HypA, a hydrogenase maturation factor from Methanothermobacter thermautotrophicus, poses a problem of mixed chemistry. The helices at this site expose hydrophobic side chains next to aspartates and glutamates, so a binder must cover a greasy surface without stranding the neighboring charges away from water.

Target sequence: MHELSMADAIVRTVIDAAEKNDAVEVLEVTVEIGQLTLLNPEQIEFMLDVLSEGTILEGARFNLEVVPVEIECECGYEGVVEADELDHFAPVIKCPACGGHEFHVRAGRECNVKNIKIEKKD

Starting nanobody, numbered sequentially along its chain: EVQLVESGGGLVQPGGSLTLSCAASGSIFSDYAMAWYRQAPGKKRELVAGITRRGRALYMDSVKGRFTISRDNAKNSVYLQMNSLRAEDTAVYYCAAIHRDEADNTYWGQGTLVTVSS

The predicted pose of the binder on its target:
């Protein structure tokens, strides 16, 4: 998984949406990025700028929202796993209450366009 | 295909300055976004600064106000001016060239070492 490939998918999605809505300018794009994607938001932002040049997206503001990891553990814990436990080469997720690995991940894997703000012709 | 050669690394005292250069050869340089990455011992390689084909620059927060990226398409070169250097800036600095249509073909230089120490 590469930030450039994900940024390309985001740009293509936004362009398609803007064209379907007859936009003359895209002002703002909000993107949700789950912590489990391991995507670096700063690198995504740069790649979005690279790929937006020469398109209707050039000059748009990209708002990157990081979605925390949330789990449902067999021990009964339900909630966020803090980002500090994700600072290795590969994420090691464990329940903060019991330390176990028997849980369901309910948030933190997102990579999607949440919203766009456009300008249409008068 | 692009070949990248970095230069300008060295030993500098805290608060000092260095200018890194990266010379590109091969393909059409103006079609590439350029970036500087760095890797400290035991850490993953991280983006420091990037500059798009049309010259829009982006910086990681820890270097904003201290580092400046620039490009000279006539000389096929990208530069990183590093001011107010700190011990935390010690790393191997890599030049990277990125083409939008070649996502899997990011080109890397061999790196230049910057050491910030008394």
């Amino acid at each position: 998984m590469h930030e450039l490939s994900m940024a390309d998918a985001i740009v293509r999605t936004v362009i398609d949406a803007a064209e379907k809505n007859d936009a003359v300018e895209v002002l703002e794009v909000t993107v949700e990025i789950g912590q489990l994607t391991l995507l670096n938001p700063e690198q995504i932002e740069f790649m979005l700028d690279v790929l937006s040049e020469g398109t209707i997206l050039e000059g748009a503001r990209f708002n990157l929202e990081v979605v925390p990891v949330e789990i449902e553990c067999e021990c009964g814990y339900e909630g966020v796993v803090e980002a500090d436990e994700l600072d290795h080469f590969a994420p090691v997720i464990k329940c903060p209450a019991c330390g176990g690995h028997e849980f369901h991940v309910r948030a933190g894997r997102e990579c999607n366009v949440k919203n766009i703000k456009i300008e249409k012709k008068d | 295909e692009v070949q990248l050669v970095e230069s300008g690394g060295g030993l500098v005292q805290p608060g000092g300055s260095l200018t890194l250069s990266c010379a590109a050869s091969g393909s059409i340089f103006s079609d590439y976004a350029m970036a500087w990455y760095r890797q400290a011992p035991g850490k993953k390689r991280e983006l420091v600064a990037g500059i798009t084909r049309r010259g829009r620059a982006l910086y990681m927060d820890s270097v904003k106000g201290r580092f400046t990226i620039s490009r000279d398409n006539a000389k096929n070169s990208v530069y990183l001016q590093m001011n107010s250097l700190r011990a935390e800036d010690t790393a191997v600095y890599y030049c990277a060239a990125i083409h939008r249509d070649e996502a899997d073909n990011t080109y890397w230089g061999q790196g230049t070492l910057v050491t910030v120490s008394s």

All structures and binding effects here are computed, not measured, and may be mistaken.

At the start, the binder's Ala35, Leu47 and Leu58 gather around target Phe46. CDR2 faces the target's acidic Asp49, Glu53 and Glu58, while CDR3 reaches its Leu4 and Met47. Each design is built on the current lead, initially this starting sequence, and compared with it.

## Design 1: R53P

The thing to know about R53P is that it probably weakens the predicted interaction. In CDR2, Arg53 holds target Glu53 through a salt bridge and a backbone hydrogen bond. Proline has neither a charge nor a backbone NH, and loses both. Binder Arg56 and Arg100 pick up that glutamate, apparently without fully compensating.

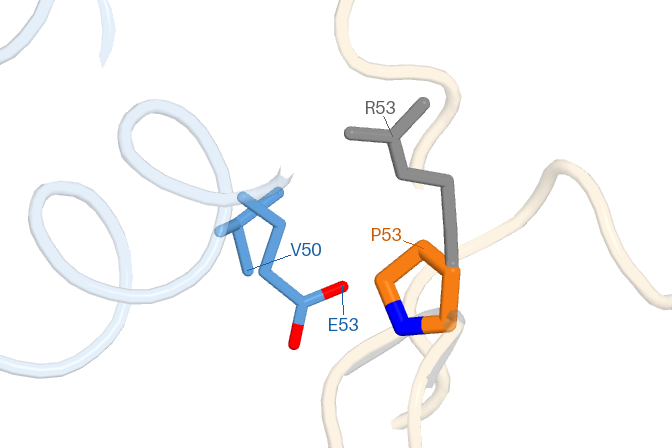
R53P near target Val50 and Glu53, with the old side chain in gray, the new one in orange and target residues in blue. Throughout, dashed lines are the polar contacts of just the one model drawn; the description keeps to bonds found in a majority of the models.

## Design 2: R53P/R56K

R53P/R56K is predicted to render the binder neither more nor less potent. Proline again gives up the bonds to target Glu53, but nearby Lys56 forms a salt bridge with target Asp49, which Arg56 only rests against. That pairing may offset the proline's cost.

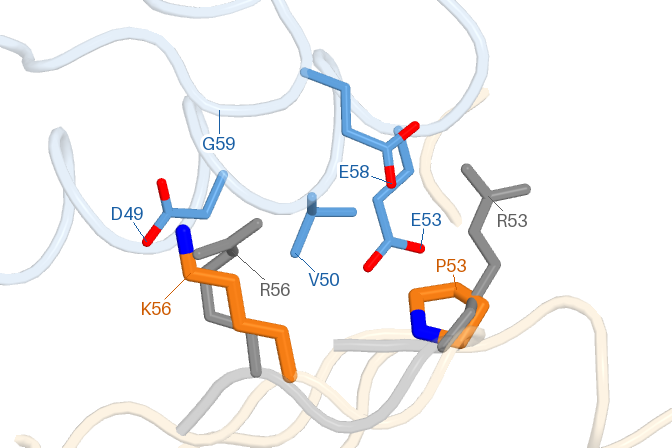
R53P/R56K with target Asp49, Val50, Glu53 and Glu58.

## Design 3: M34F

With M34F, the binder is expected to grip the target about the same. Methionine and phenylalanine at this CDR1 position both hardly reach target Phe46, so the added ring has little to work with.

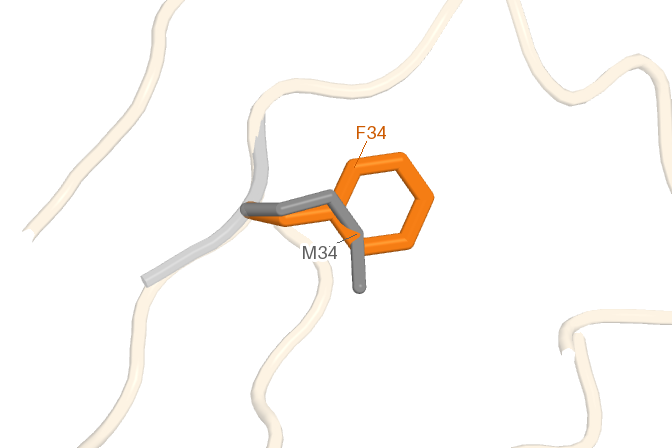
M34F, with no target residue close enough to be drawn.

## Design 4: R53K/R100W

In simulations, the R53K/R100W variant is predicted to bind far less favorably than the current lead. Beforehand, Arg53 bonds to target Glu53, and Arg100 in CDR3 skims target Leu51 and Glu53. The variant cannot be placed reliably on the target, so contacts cannot tell us whether the shorter lysine, the bulky tryptophan or both are responsible.

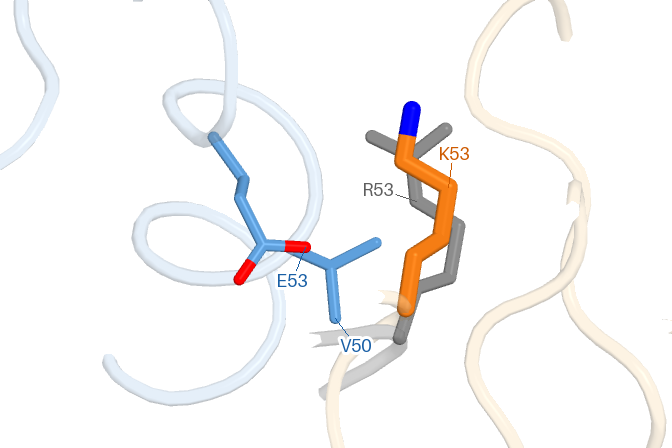
R53K beside target Val50 and Glu53.

## Design 5: T52F/H99W

T52F/H99W greatly weakens the predicted interaction. Thr52 in CDR2 nestles against target Asp49, Val50 and Glu53, hydrogen bonding to the last, while His99 in CDR3 only brushes target Leu4. No dependable binding arrangement emerges afterward. Phenylalanine may be too large for threonine's space, although the tryptophan could also be at fault.

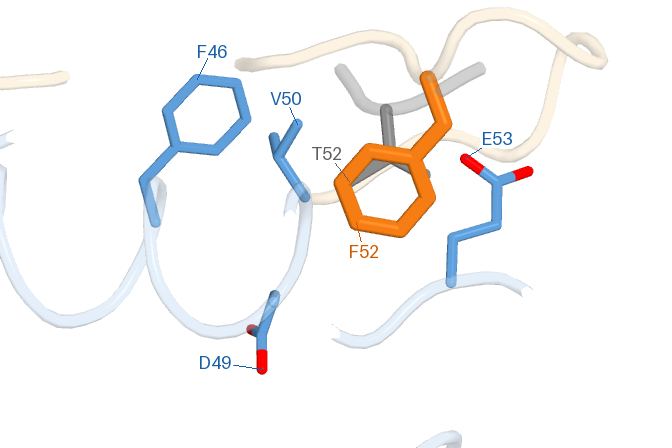
T52F among target Phe46, Asp49, Val50 and Glu53.

## Design 6: L58K/I98L

L58K/I98L leaves the binder's computed potency about where it was. In CDR2, Lys58 keeps leucine's contact with target Phe46 and forms a salt bridge with target Glu45. In CDR3, Leu98 retains target Met47 and adds Leu4. These contacts look sensible but bring no net gain, perhaps because an exposed ion pair must compete with water.

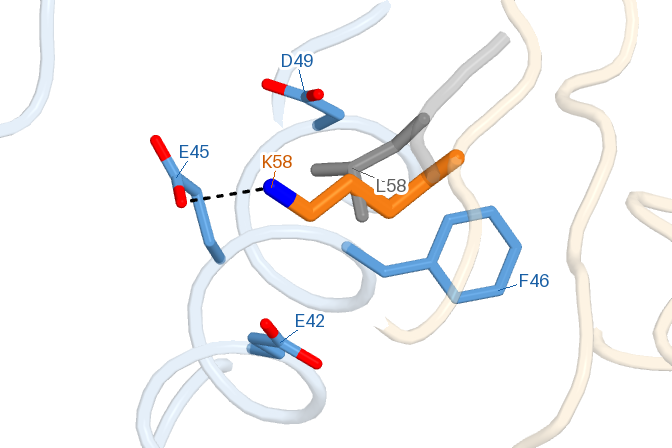
L58K with target Glu42, Glu45, Phe46 and Asp49.

## Design 7: R100K

With R100K, the modelled grip is about the same. Lysine keeps the positive charge and donates a hydrogen bond to the backbone of target Glu53, a residue the arginine only grazes. That bond seems to be worth little.

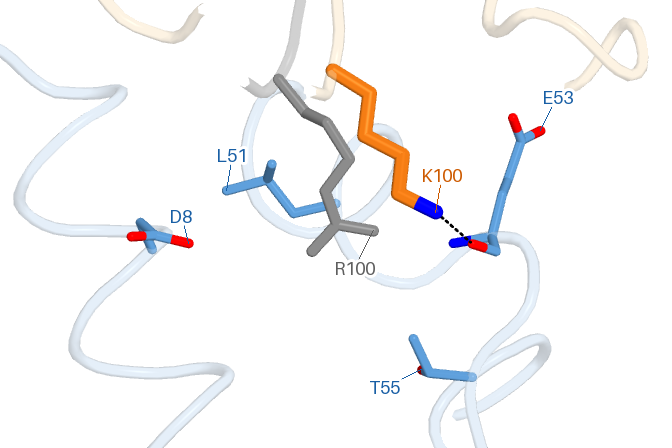
R100K with target Asp8, Leu51, Glu53 and Thr55.

## Design 8: L58R/T106I

The L58R/T106I variant is predicted to bind more favorably than the current lead and replaces it. Like leucine, Arg58 lies against target Glu45 and Phe46, but its broad charged tip also pairs with both Glu45 and Asp49. In CDR3, Thr106 has no lasting target contact, whereas Ile106 meets the target's hydrophobic Met1 and Leu4. Both substitutions suit their surroundings, and this comparison cannot divide the credit.

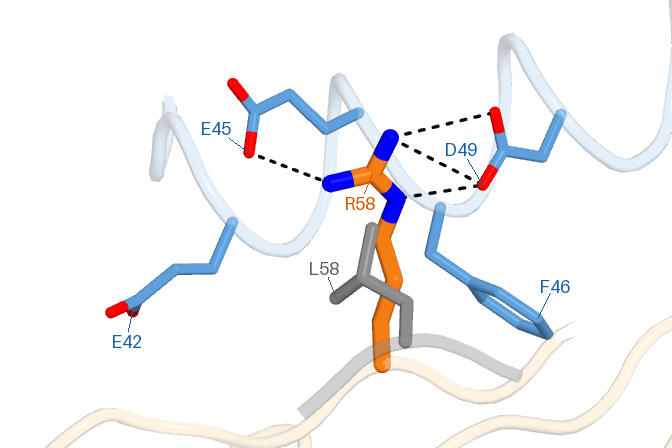
L58R with target Glu42, Glu45, Phe46 and Asp49.

## Design 9: R58A

The thing to know about R58A is that it leaves the predicted interaction essentially alone. Alanine loses both salt bridges and most of the contact with target Phe46. This suggests that the bridges are dispensable and that Ile106 may account for much of the preceding gain. The current lead keeps Arg58.

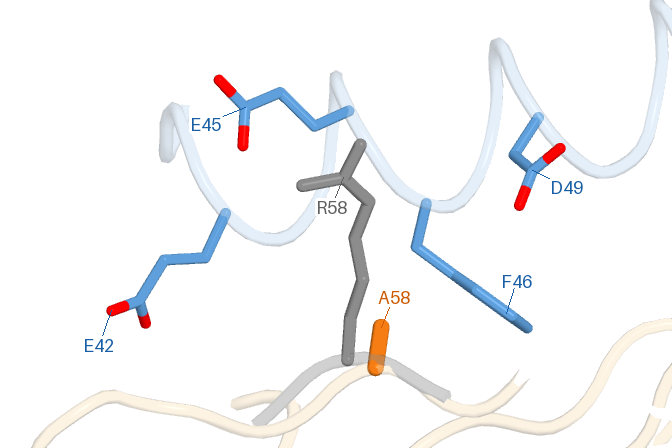
R58A with target Glu42, Glu45, Phe46 and Asp49.

## Design 10: G50I/A103V

G50I/A103V is predicted to render the binder neither more nor less potent. In CDR2, Ile50 reaches target Phe46, Met47 and Val50, where glycine offers almost nothing. In CDR3, Val103 meets target Leu4 and Asp8 just as alanine does. Meanwhile binder Ala35 and Tyr37 lose target Phe46 and Gln43, respectively, so new packing may simply displace old.

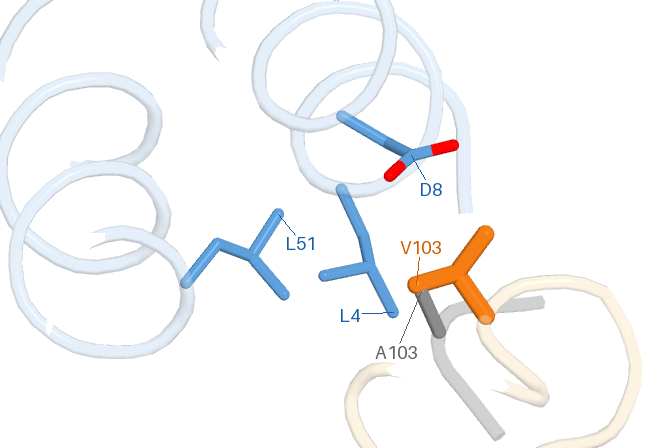
A103V near target Leu4, Asp8 and Leu51.

## Design 11: I51H

With I51H, the binder is expected to grip about as well. Either residue at this CDR2 position makes only glancing contact with target Phe46, which may explain why such different chemistry is tolerated.

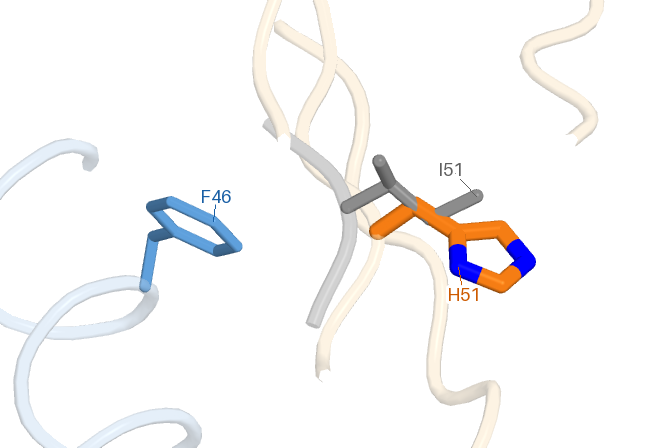
I51H near target Phe46.

## Design 12: R100G

In simulations, the R100G variant shows slightly more favorable predicted binding, and it becomes the current lead. By now Arg100 leans on target Leu51 and hydrogen bonds to the backbone of target Glu53, while glycine scarcely reaches the surface. Lost contacts do not explain a gain, though CDR3 may settle more easily with a small, flexible residue.

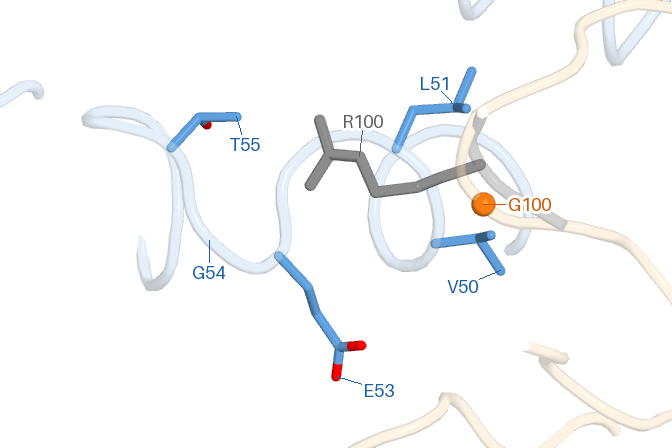
R100G with target Val50, Leu51, Glu53, Gly54 and Thr55.

## Design 13: A103T

A103T leaves the computed interaction much as it is. Threonine keeps alanine's contact with target Asp8 and extends to target Leu4. As with valine here, a little extra bulk brings no evident benefit.

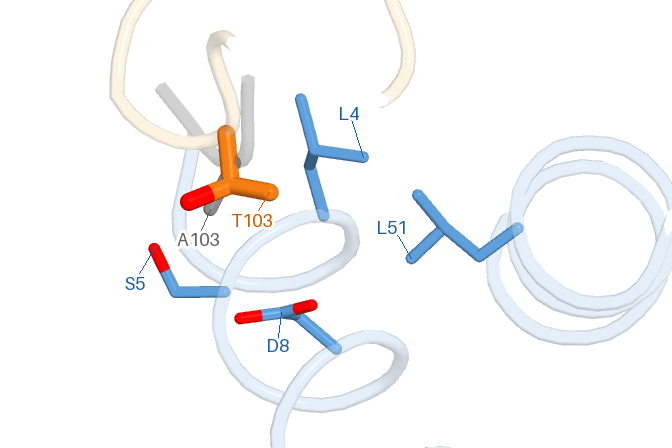
A103T with target Leu4, Ser5, Asp8 and Leu51.

## Design 14: T52G

T52G is predicted to render the binder slightly more potent and is carried forward. Glycine gives up threonine's hydrogen bond to target Glu53 and most of its packing, and the binder shifts on the target. Its framework residues Tyr37, Arg45 and Leu47 gain contacts with target Leu4, Met1 and Met47, respectively. In exchange, binder Ala33 and Ala35 lose their packing, and Tyr37 loses its hydrogen bond to target Gln43. Removing the side chain plausibly allows a better overall fit.

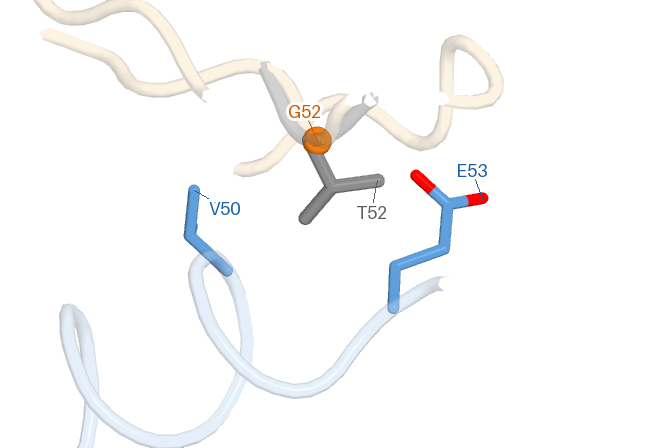
T52G near target Val50 and Glu53, with the old binder laid onto the new pose.

## Design 15: Y59V

With Y59V, the expected grip stays about the same. Tyrosine and valine at this CDR2 position both sit at the fringe of target Phe46, so the ring appears to contribute little to the interface.

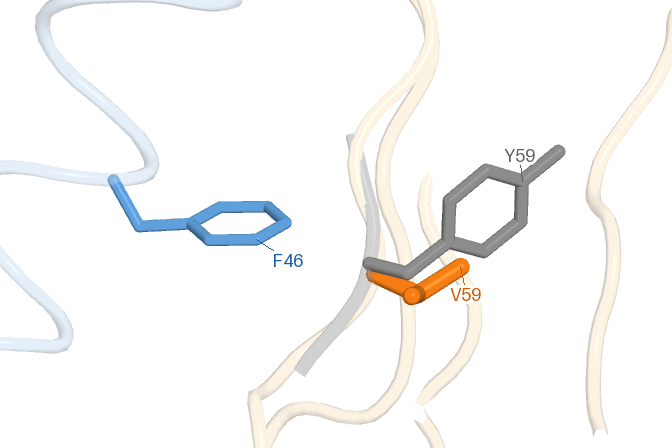
Y59V near target Phe46.

## Design 16: R56H/H99Y

In the modelled complex, the R56H/H99Y variant binds about as favorably as the current lead. His56 replaces arginine's salt bridge to target Asp49 with a hydrogen bond and preserves the backbone bond to target Glu53. Tyr99, like histidine, hardly meets target Asp8. A polar partner for Asp49 may be enough at binder position 56.

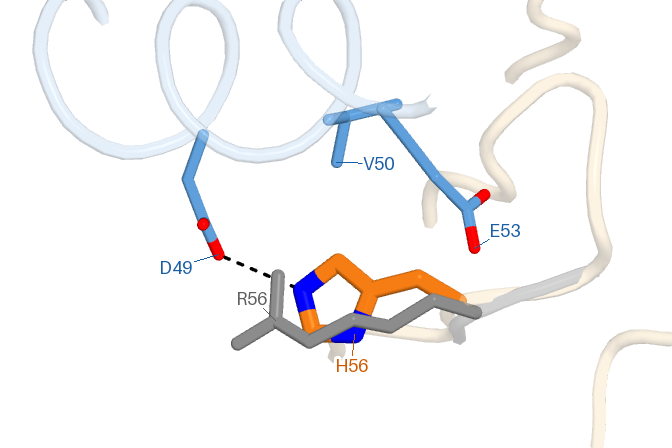
R56H with target Asp49, Val50 and Glu53.

## Design 17: R54S

The thing to know about R54S is that it weakens the predicted interaction. In CDR2, Arg54 lies along target Glu53 and Gly54 and forms a salt bridge with target Glu58. Serine still bonds to Glu53 but is short and uncharged, and loses the other two. Binder Arg56 switches from target Asp49 to Glu53 and Glu58, apparently an inadequate replacement.

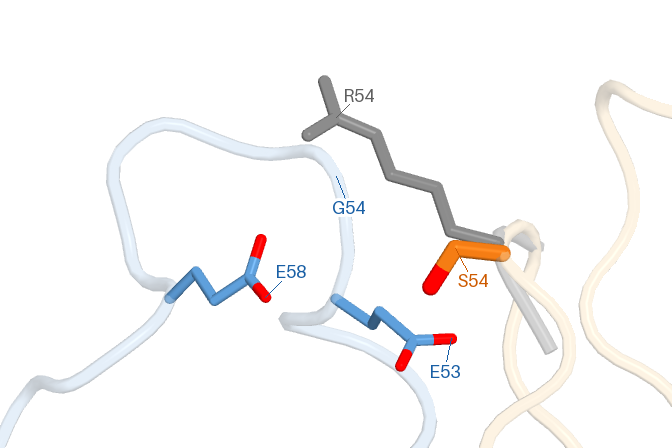
R54S with target Glu53, Gly54 and Glu58.

## What this target wants

The best design is Design 14, which carries T52G/L58R/R100G/T106I. It is predicted to bind far better than the start, with moderate confidence in the modelled interface.

Final sequence: EVQLVESGGGLVQPGGSLTLSCAASGSIFSDYAMAWYRQAPGKKRELVAGIGRRGRARYMDSVKGRFTISRDNAKNSVYLQMNSLRAEDTAVYYCAAIHGDEADNIYWGQGTLVTVSS

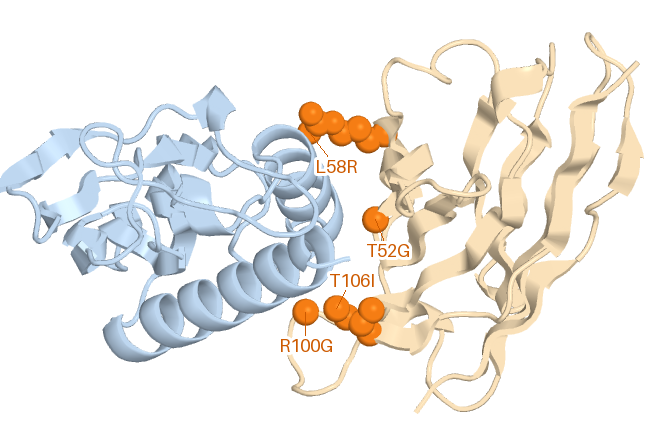
The final complex, with the target in pale blue, the binder in pale orange and the substitutions T52G/L58R/R100G/T106I as orange spheres.

The predictions favor hydrophobic cover for the target's helices. Binder Tyr37, Ile98, Ile106 and Trp108 surround target Leu4, while binder Leu47, Met60 and Arg58 cover target Phe46. A nonpolar side chain at position 106 looks useful, although it is never tested alone.

Along the acidic edge, they favor a CDR2 whose residues 53 to 56 make backbone hydrogen bonds to target Glu53, with a long, positive side chain at 54 reaching target Glu58. Arginine probably suits position 53 too, whereas the salt bridges from 56 and 58 appear replaceable.

Glycine is slightly preferred at binder positions 52 and 100. Large aromatics there are best avoided, with the caveat that each is tried only alongside another substitution. Serine at 54 is disfavored, as is probably proline alone at 53, and the substitutions at marginal positions 34, 51 and 59 bring no predicted gain.